User: The target is a bacterial DUF1844 domain-containing protein: MNEEMKNEEQKNSTEKKKEYKPPRFLELVLSVAAGALQALELGVPDKEGKKEKPNLELARYSIDMLELLRNKTNGNLEEEEERFMQEMLHQLRLRYVEAAKQSKEAK

The starting nanobody, numbered sequentially, is: QVQLQESGGGLVQAGGSLRLSCAVSGIAVSSTMNYWYRQAPGKQRELVAIIGYKGLAIYADSAKGRFTISRDNTKNTVYLQMDNLKPEDTAVYYCNAYSPKDSYWGQGTQVTVSS

All structures and binding effects here are computed estimates, untested by experiment.

In the first trial, what do I50->V, G52->T and Y59->F do to the binder's CDR2?

Advisor: The variant ranks far lower, with no reliable pose. In the starting design, I50 rests against target M88, G52 lies beside target L37 and E41, and Y59 hydrogen-bonds to target Q91 through its backbone. Threonine may crowd the space glycine leaves, but the edits cannot be separated.

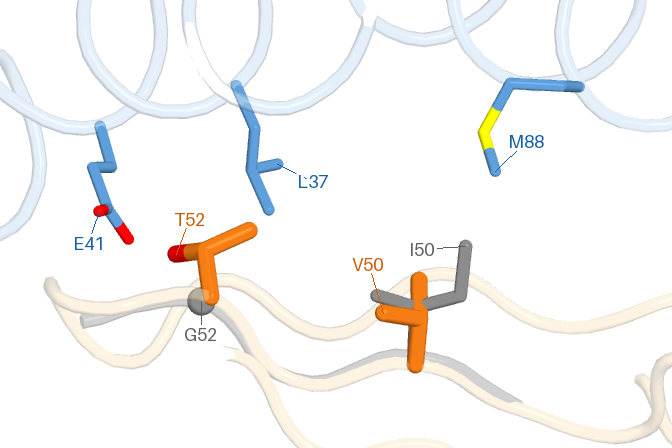
I50->V and G52->T laid onto the earlier pose, with old side chains gray, new ones orange, and target L37, E41 and M88 blue. These views use one predicted model apiece and draw its polar contacts as dashes; a bond that most other predictions lack is treated as absent in the text.

User: What about L56->Y with D102->V?

Advisor: The predicted effect is negative. Y56 keeps leucine's contacts with target L37, E41 and R95 and adds V44, while V102 loses aspartate's faint contact with target K18. Since the ring seems to fit, the cost may come from removing the CDR3 charge.

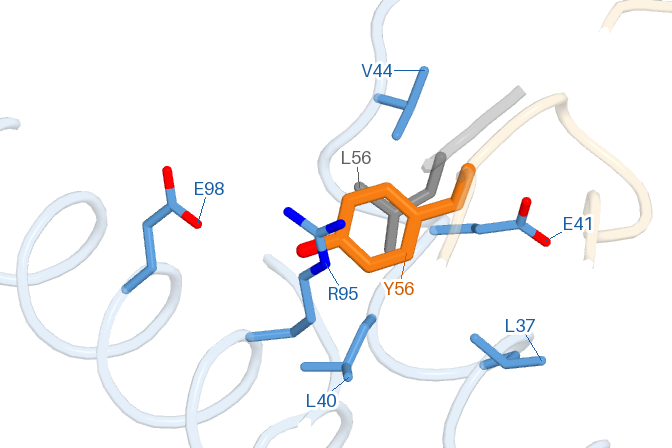
L56->Y near target L37, E41, V44 and R95.

User: And Y53->K with Y59->H?

Advisor: This pair ranks far higher and becomes the current lead. K53 gives up tyrosine's contact with target Q38 but keeps the backbone hydrogen bond to E41, whose negative charge may suit a nearby lysine. H59 only grazes target Q91. Elsewhere, binder M33 reaches target L30 and binder S103 hydrogen-bonds to target E27, though the contacts hardly explain so large a gain.

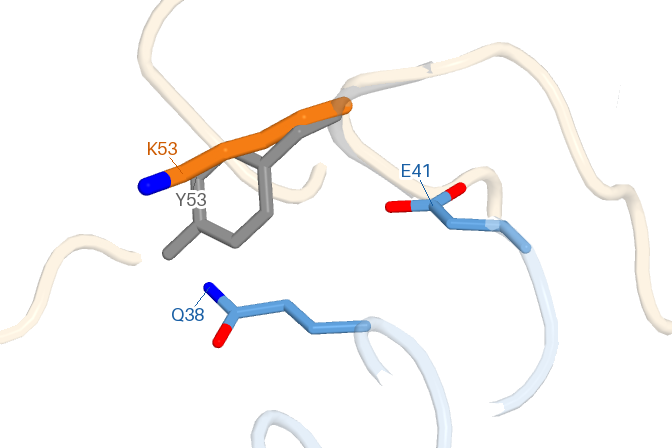
Y53->K beside target Q38 and E41.

User: How do K53->Y, G55->L and Y98->S fare?

Advisor: They are predicted to be strongly deleterious, and the model cannot place the binder reliably. They undo the lysine edit, add bulk at a glycine beside target E41, and remove the CDR3 ring lying against target L30 and S31. Any of these could contribute.

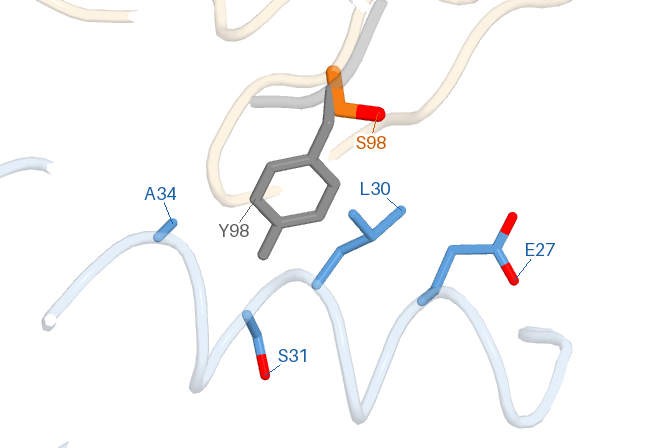
Y98->S laid onto the earlier pose, near target E27, L30, S31 and A34.

User: What happens with M33->L and L56->D?

Advisor: The design ranks far lower, again without a dependable pose. In the current lead, M33 in CDR1 touches target L30, A34 and L37, while L56 nestles among target L37, L40, E41, V44 and R95. Aspartate would put a charge against hydrophobic side chains and close to another acid, a plausible source of the loss.

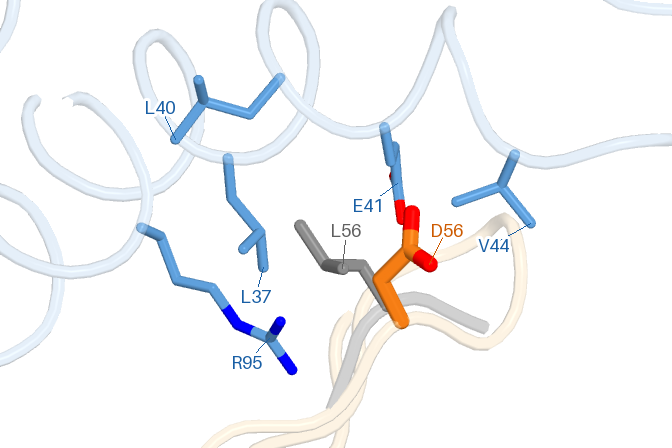
L56->D laid onto the earlier pose, among target L37, L40, E41, V44 and R95.

User: What do G55->R and Y98->Q do?

Advisor: They are predicted to destabilize the complex greatly. R55 only brushes target E41 despite the opposite charge, and Q98 keeps target L30 but loses S31. The hydrogen bonds from binder L56 to target E41 and binder S103 to target E27 disappear. Glycine may permit a CDR2 turn that larger residues distort.

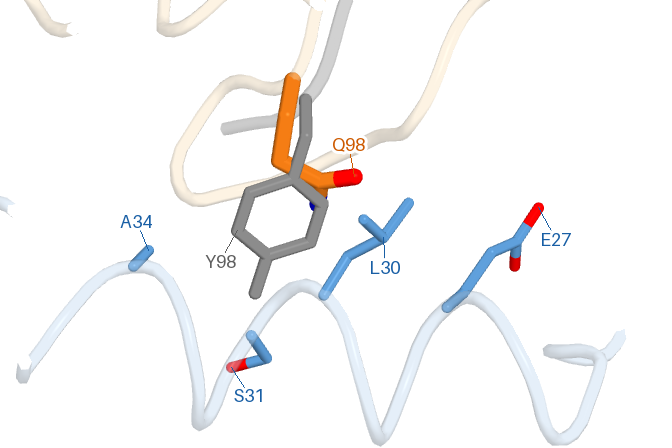
Y98->Q near target E27, L30, S31 and A34.

User: And L56->K with Y98->F?

Advisor: The predicted effect is strongly negative. The binder adopts a different pose: K56 leaves its patch for target L26 and F84, forming a salt bridge with E80 but approaching the like-charged R24. F98 moves from target L30 and S31 to L37, Q91, L92 and R95. As with aspartate, a charge at position 56 may be incompatible with the original hydrophobic site.

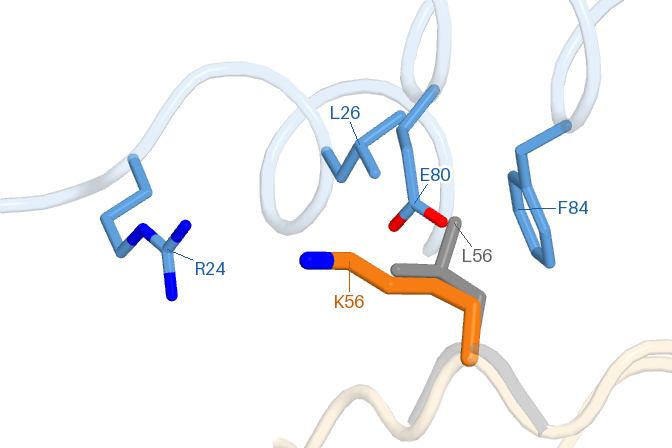
L56->K with the old binder laid onto the new pose, near target R24, L26, E80 and F84.

User: How does M33->R with D102->F compare?

Advisor: It ranks lower. R33 keeps target A34 and hydrogen-bonds to Q38, but gives up methionine's hydrophobic contacts with L30 and L37. F102 loses the salt bridge that aspartate makes with target K18 in the current lead. A new bridge from binder R45 to target E80 apparently does not compensate.

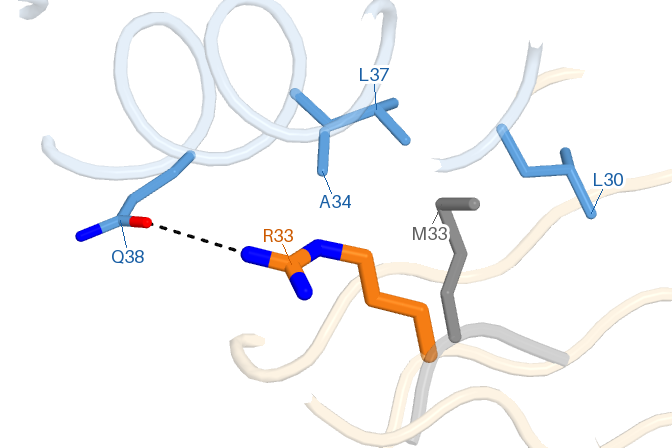
M33->R near target L30, A34, L37 and Q38.

User: What about I58->L and Y98->R?

Advisor: Together they are predicted to be beneficial, giving a new current lead. L58 keeps target L37, Q91 and L92 and trades R95 for M88, a good chemical match for leucine. R98 exchanges tyrosine's contacts with target L30 and S31 for a salt bridge with E27. The pose shifts, with binder M33 leaving target L30 and L37, and framework Q44 and R45 hydrogen-bonding to target R24. Neither edit can claim the gain alone.

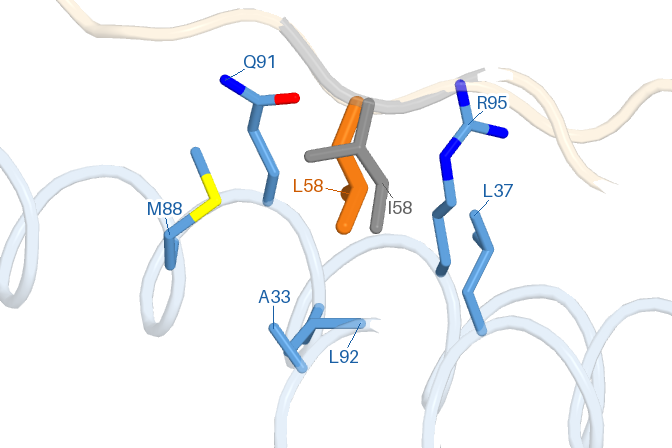
I58->L with the old binder laid onto the new pose, near target L37, M88, Q91, L92 and R95.

User: What comes of A28->P, H59->Y and S99->G?

Advisor: They are predicted to be about neutral, so the current lead stays. Binder positions 28 and 99 make no lasting target contact before or after. Y59 bonds to target Q91 through its backbone, as H59 now does, which may explain why either side chain serves.

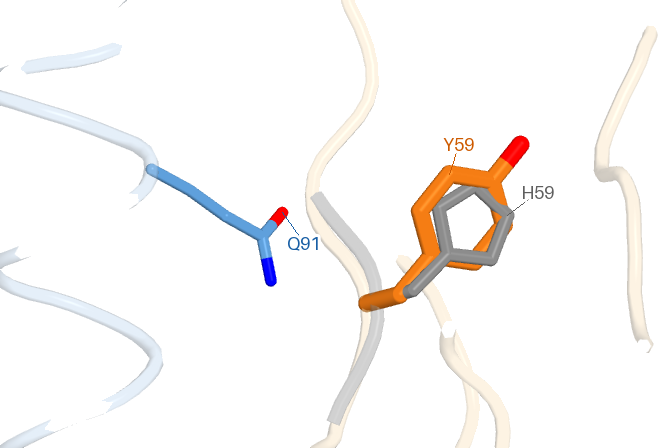
H59->Y beside target Q91.

User: And K53->N with G55->H?

Advisor: That variant ranks far lower. N53 retains the backbone hydrogen bond to target E41, but H55 loses the one glycine now makes, and neighboring L56 loses its own. This suggests a distorted turn around E41, although removing lysine's charge may also matter.

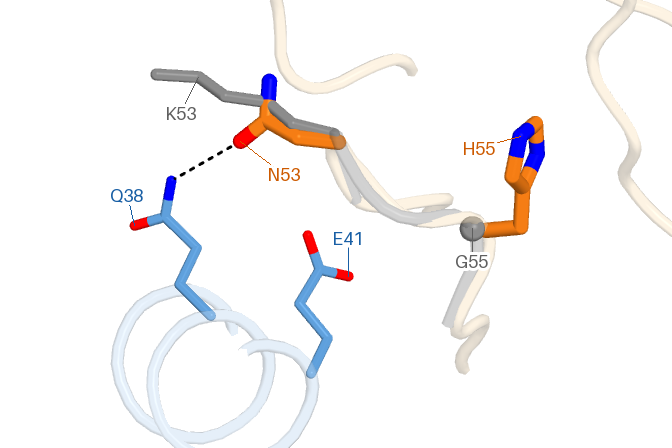
K53->N and G55->H beside target Q38 and E41.

User: What do M33->S and A57->K do?

Advisor: They are predicted to destabilize the complex severely. In a different pose, S33 touches target L42 instead of A34 and Q38, and K57 loses alanine's backbone hydrogen bond to target R95. Lysine may be repelled by that arginine, while serine offers much less hydrophobic surface than methionine.

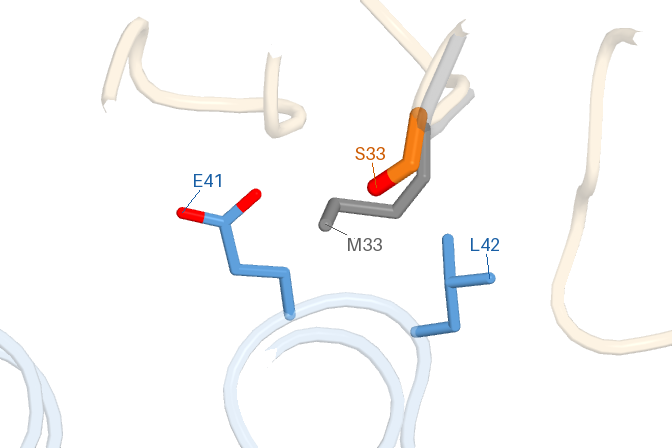
M33->S with the old binder laid onto the new pose, near target E41 and L42.

User: How about Y35->H, L58->Q and H59->F?

Advisor: The predicted effect is strongly negative, and no convincing pose emerges. In the current lead, Y35 covers target L30, and L58 sits among target L37, M88, Q91 and L92. Making both more polar probably suits this largely hydrophobic face poorly. Phenylalanine could in principle keep position 59's backbone bond, but its effect is not isolated.

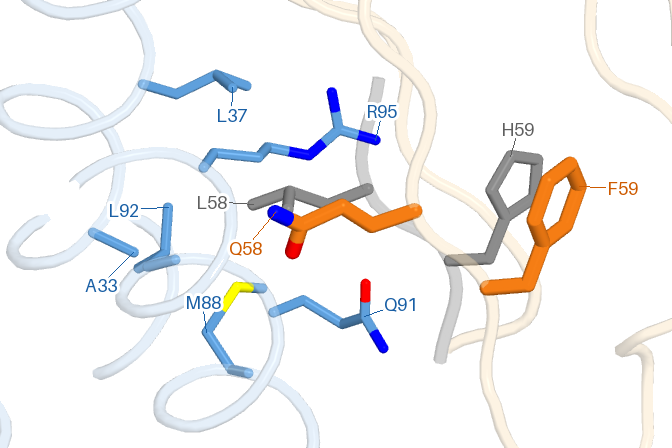
L58->Q and H59->F near target L37, M88, Q91 and L92.

User: What happens with I50->L, L56->W and P100->G?

Advisor: The design ranks higher and takes over as the current lead. W56 keeps leucine's contacts with target L37, L40, E41 and R95, including the backbone bond to E41, and extends to V44, E98 and A99. L50 touches target A34 as isoleucine does, and position 100 stays out of steady contact. Tryptophan's broad ring is the likeliest contributor, though it is not tried alone.

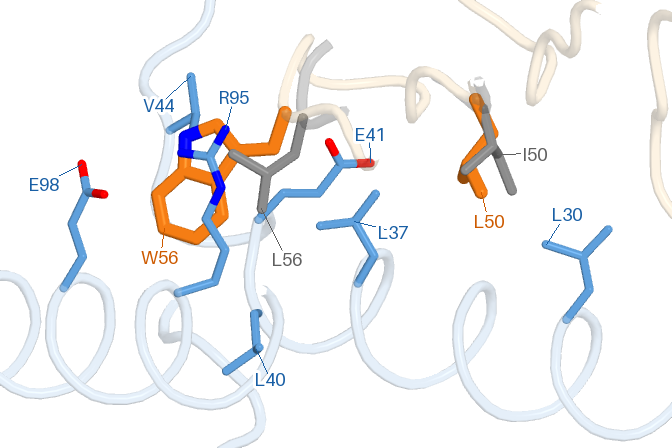
L56->W and I50->L near target L30, L37, L40, E41, V44, R95 and E98.

User: And L50->Y with H59->Y?

Advisor: They are predicted to be strongly deleterious. Y50 adds target L30 and L37 to its A34 contact, but binder M33 loses target A34, binder Y37 loses L30, and W56 loses E98. Binder R45 also nears the like-charged target K21. Y59 keeps its backbone bond to target Q91 and is tolerated in an earlier trial, so the bulkier Y50 probably displaces its neighbors.

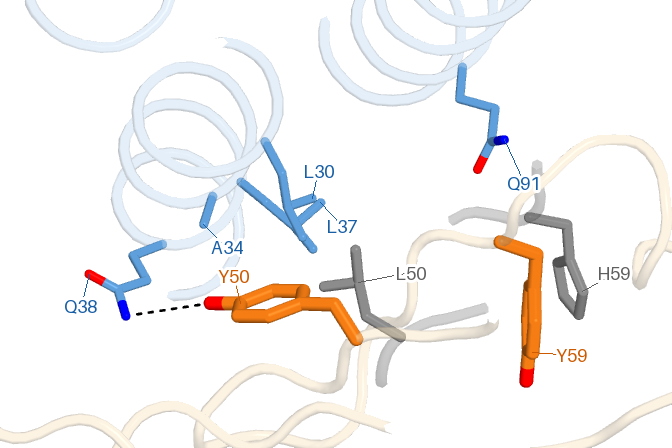
L50->Y and H59->Y near target L30, A34, L37, Q38 and Q91.

User: What about G52->S and A57->S?

Advisor: This pair ranks far lower. Where glycine only skims the surface, S52 contacts target L37 and hydrogen-bonds to E41, but the pose changes and S57 loses the backbone bond to target R95. Even small additions may upset the close fit of CDR2.

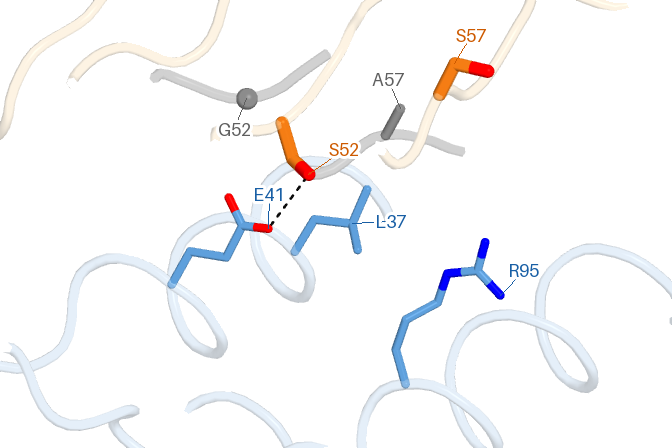
G52->S and A57->S near target L37, E41 and R95.

User: How do M33->L, L50->D and K53->H fare?

Advisor: Their predicted effect is strongly negative, with no trustworthy pose. M33 and L50 both meet target A34 in the current lead, and K53's backbone bonds to target E41. Burying aspartate against alanine is a likely cost, though the other edits may share the blame.

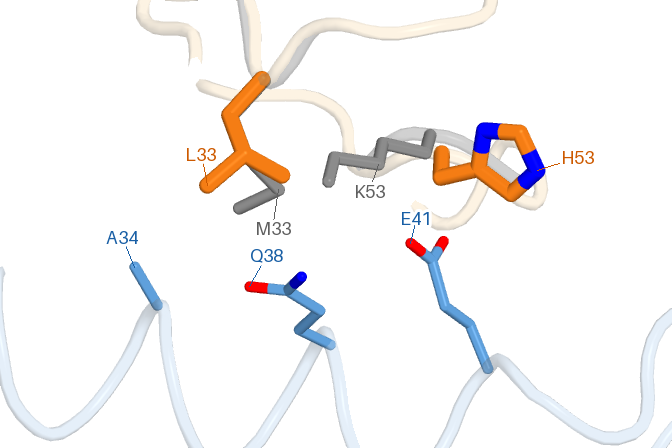
K53->H and M33->L laid onto the earlier pose, near target A34, Q38 and E41.

User: Which design is best overall, and what does this target want?

Advisor: The best carries I50->L, Y53->K, L56->W, I58->L, Y59->H, Y98->R and P100->G. It ranks far higher than the start and has a confidently predicted interface: QVQLQESGGGLVQAGGSLRLSCAVSGIAVSSTMNYWYRQAPGKQRELVALIGKKGWALHADSAKGRFTISRDNTKNTVYLQMDNLKPEDTAVYYCNARSGKDSYWGQGTQVTVSS

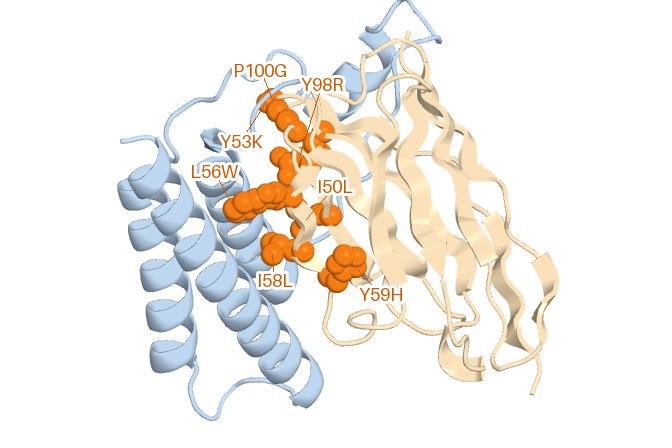
The final complex, with the target pale blue, the binder pale orange, and side chains that differ from the start as orange spheres.

The predictions favor a binder whose CDR2 carries the interface. Its backbone at positions 53 to 56 bonds to target E41, at 57 to R95, and at 59 to Q91. The favored side chains are glycine at 52 and 55, lysine at 53, alanine at 57, and histidine or tyrosine at 59.

The target's hydrophobic face is best matched by tryptophan at binder position 56, against target L37, L40 and V44, and leucine at 58, against M88 and L92. Binder M33 and L50 cover target A34, and binder Y35 covers L30. At the edges, framework Q44 and R45 bond to target R24, while D61 and K64 pair with target R83 and E87. Arginine at 98 accompanies a gain, though its bridge to target E27 is not evident in the final model.

The predictions argue against charge at binder positions 50 and 56, a polar residue at 58, a bulky ring at 50, and replacing M33, D102 or either of those glycines. Because the edits come in groups, each preference is an inference, and added contacts appear to help only when the CDR2 backbone and its neighbors stay seated.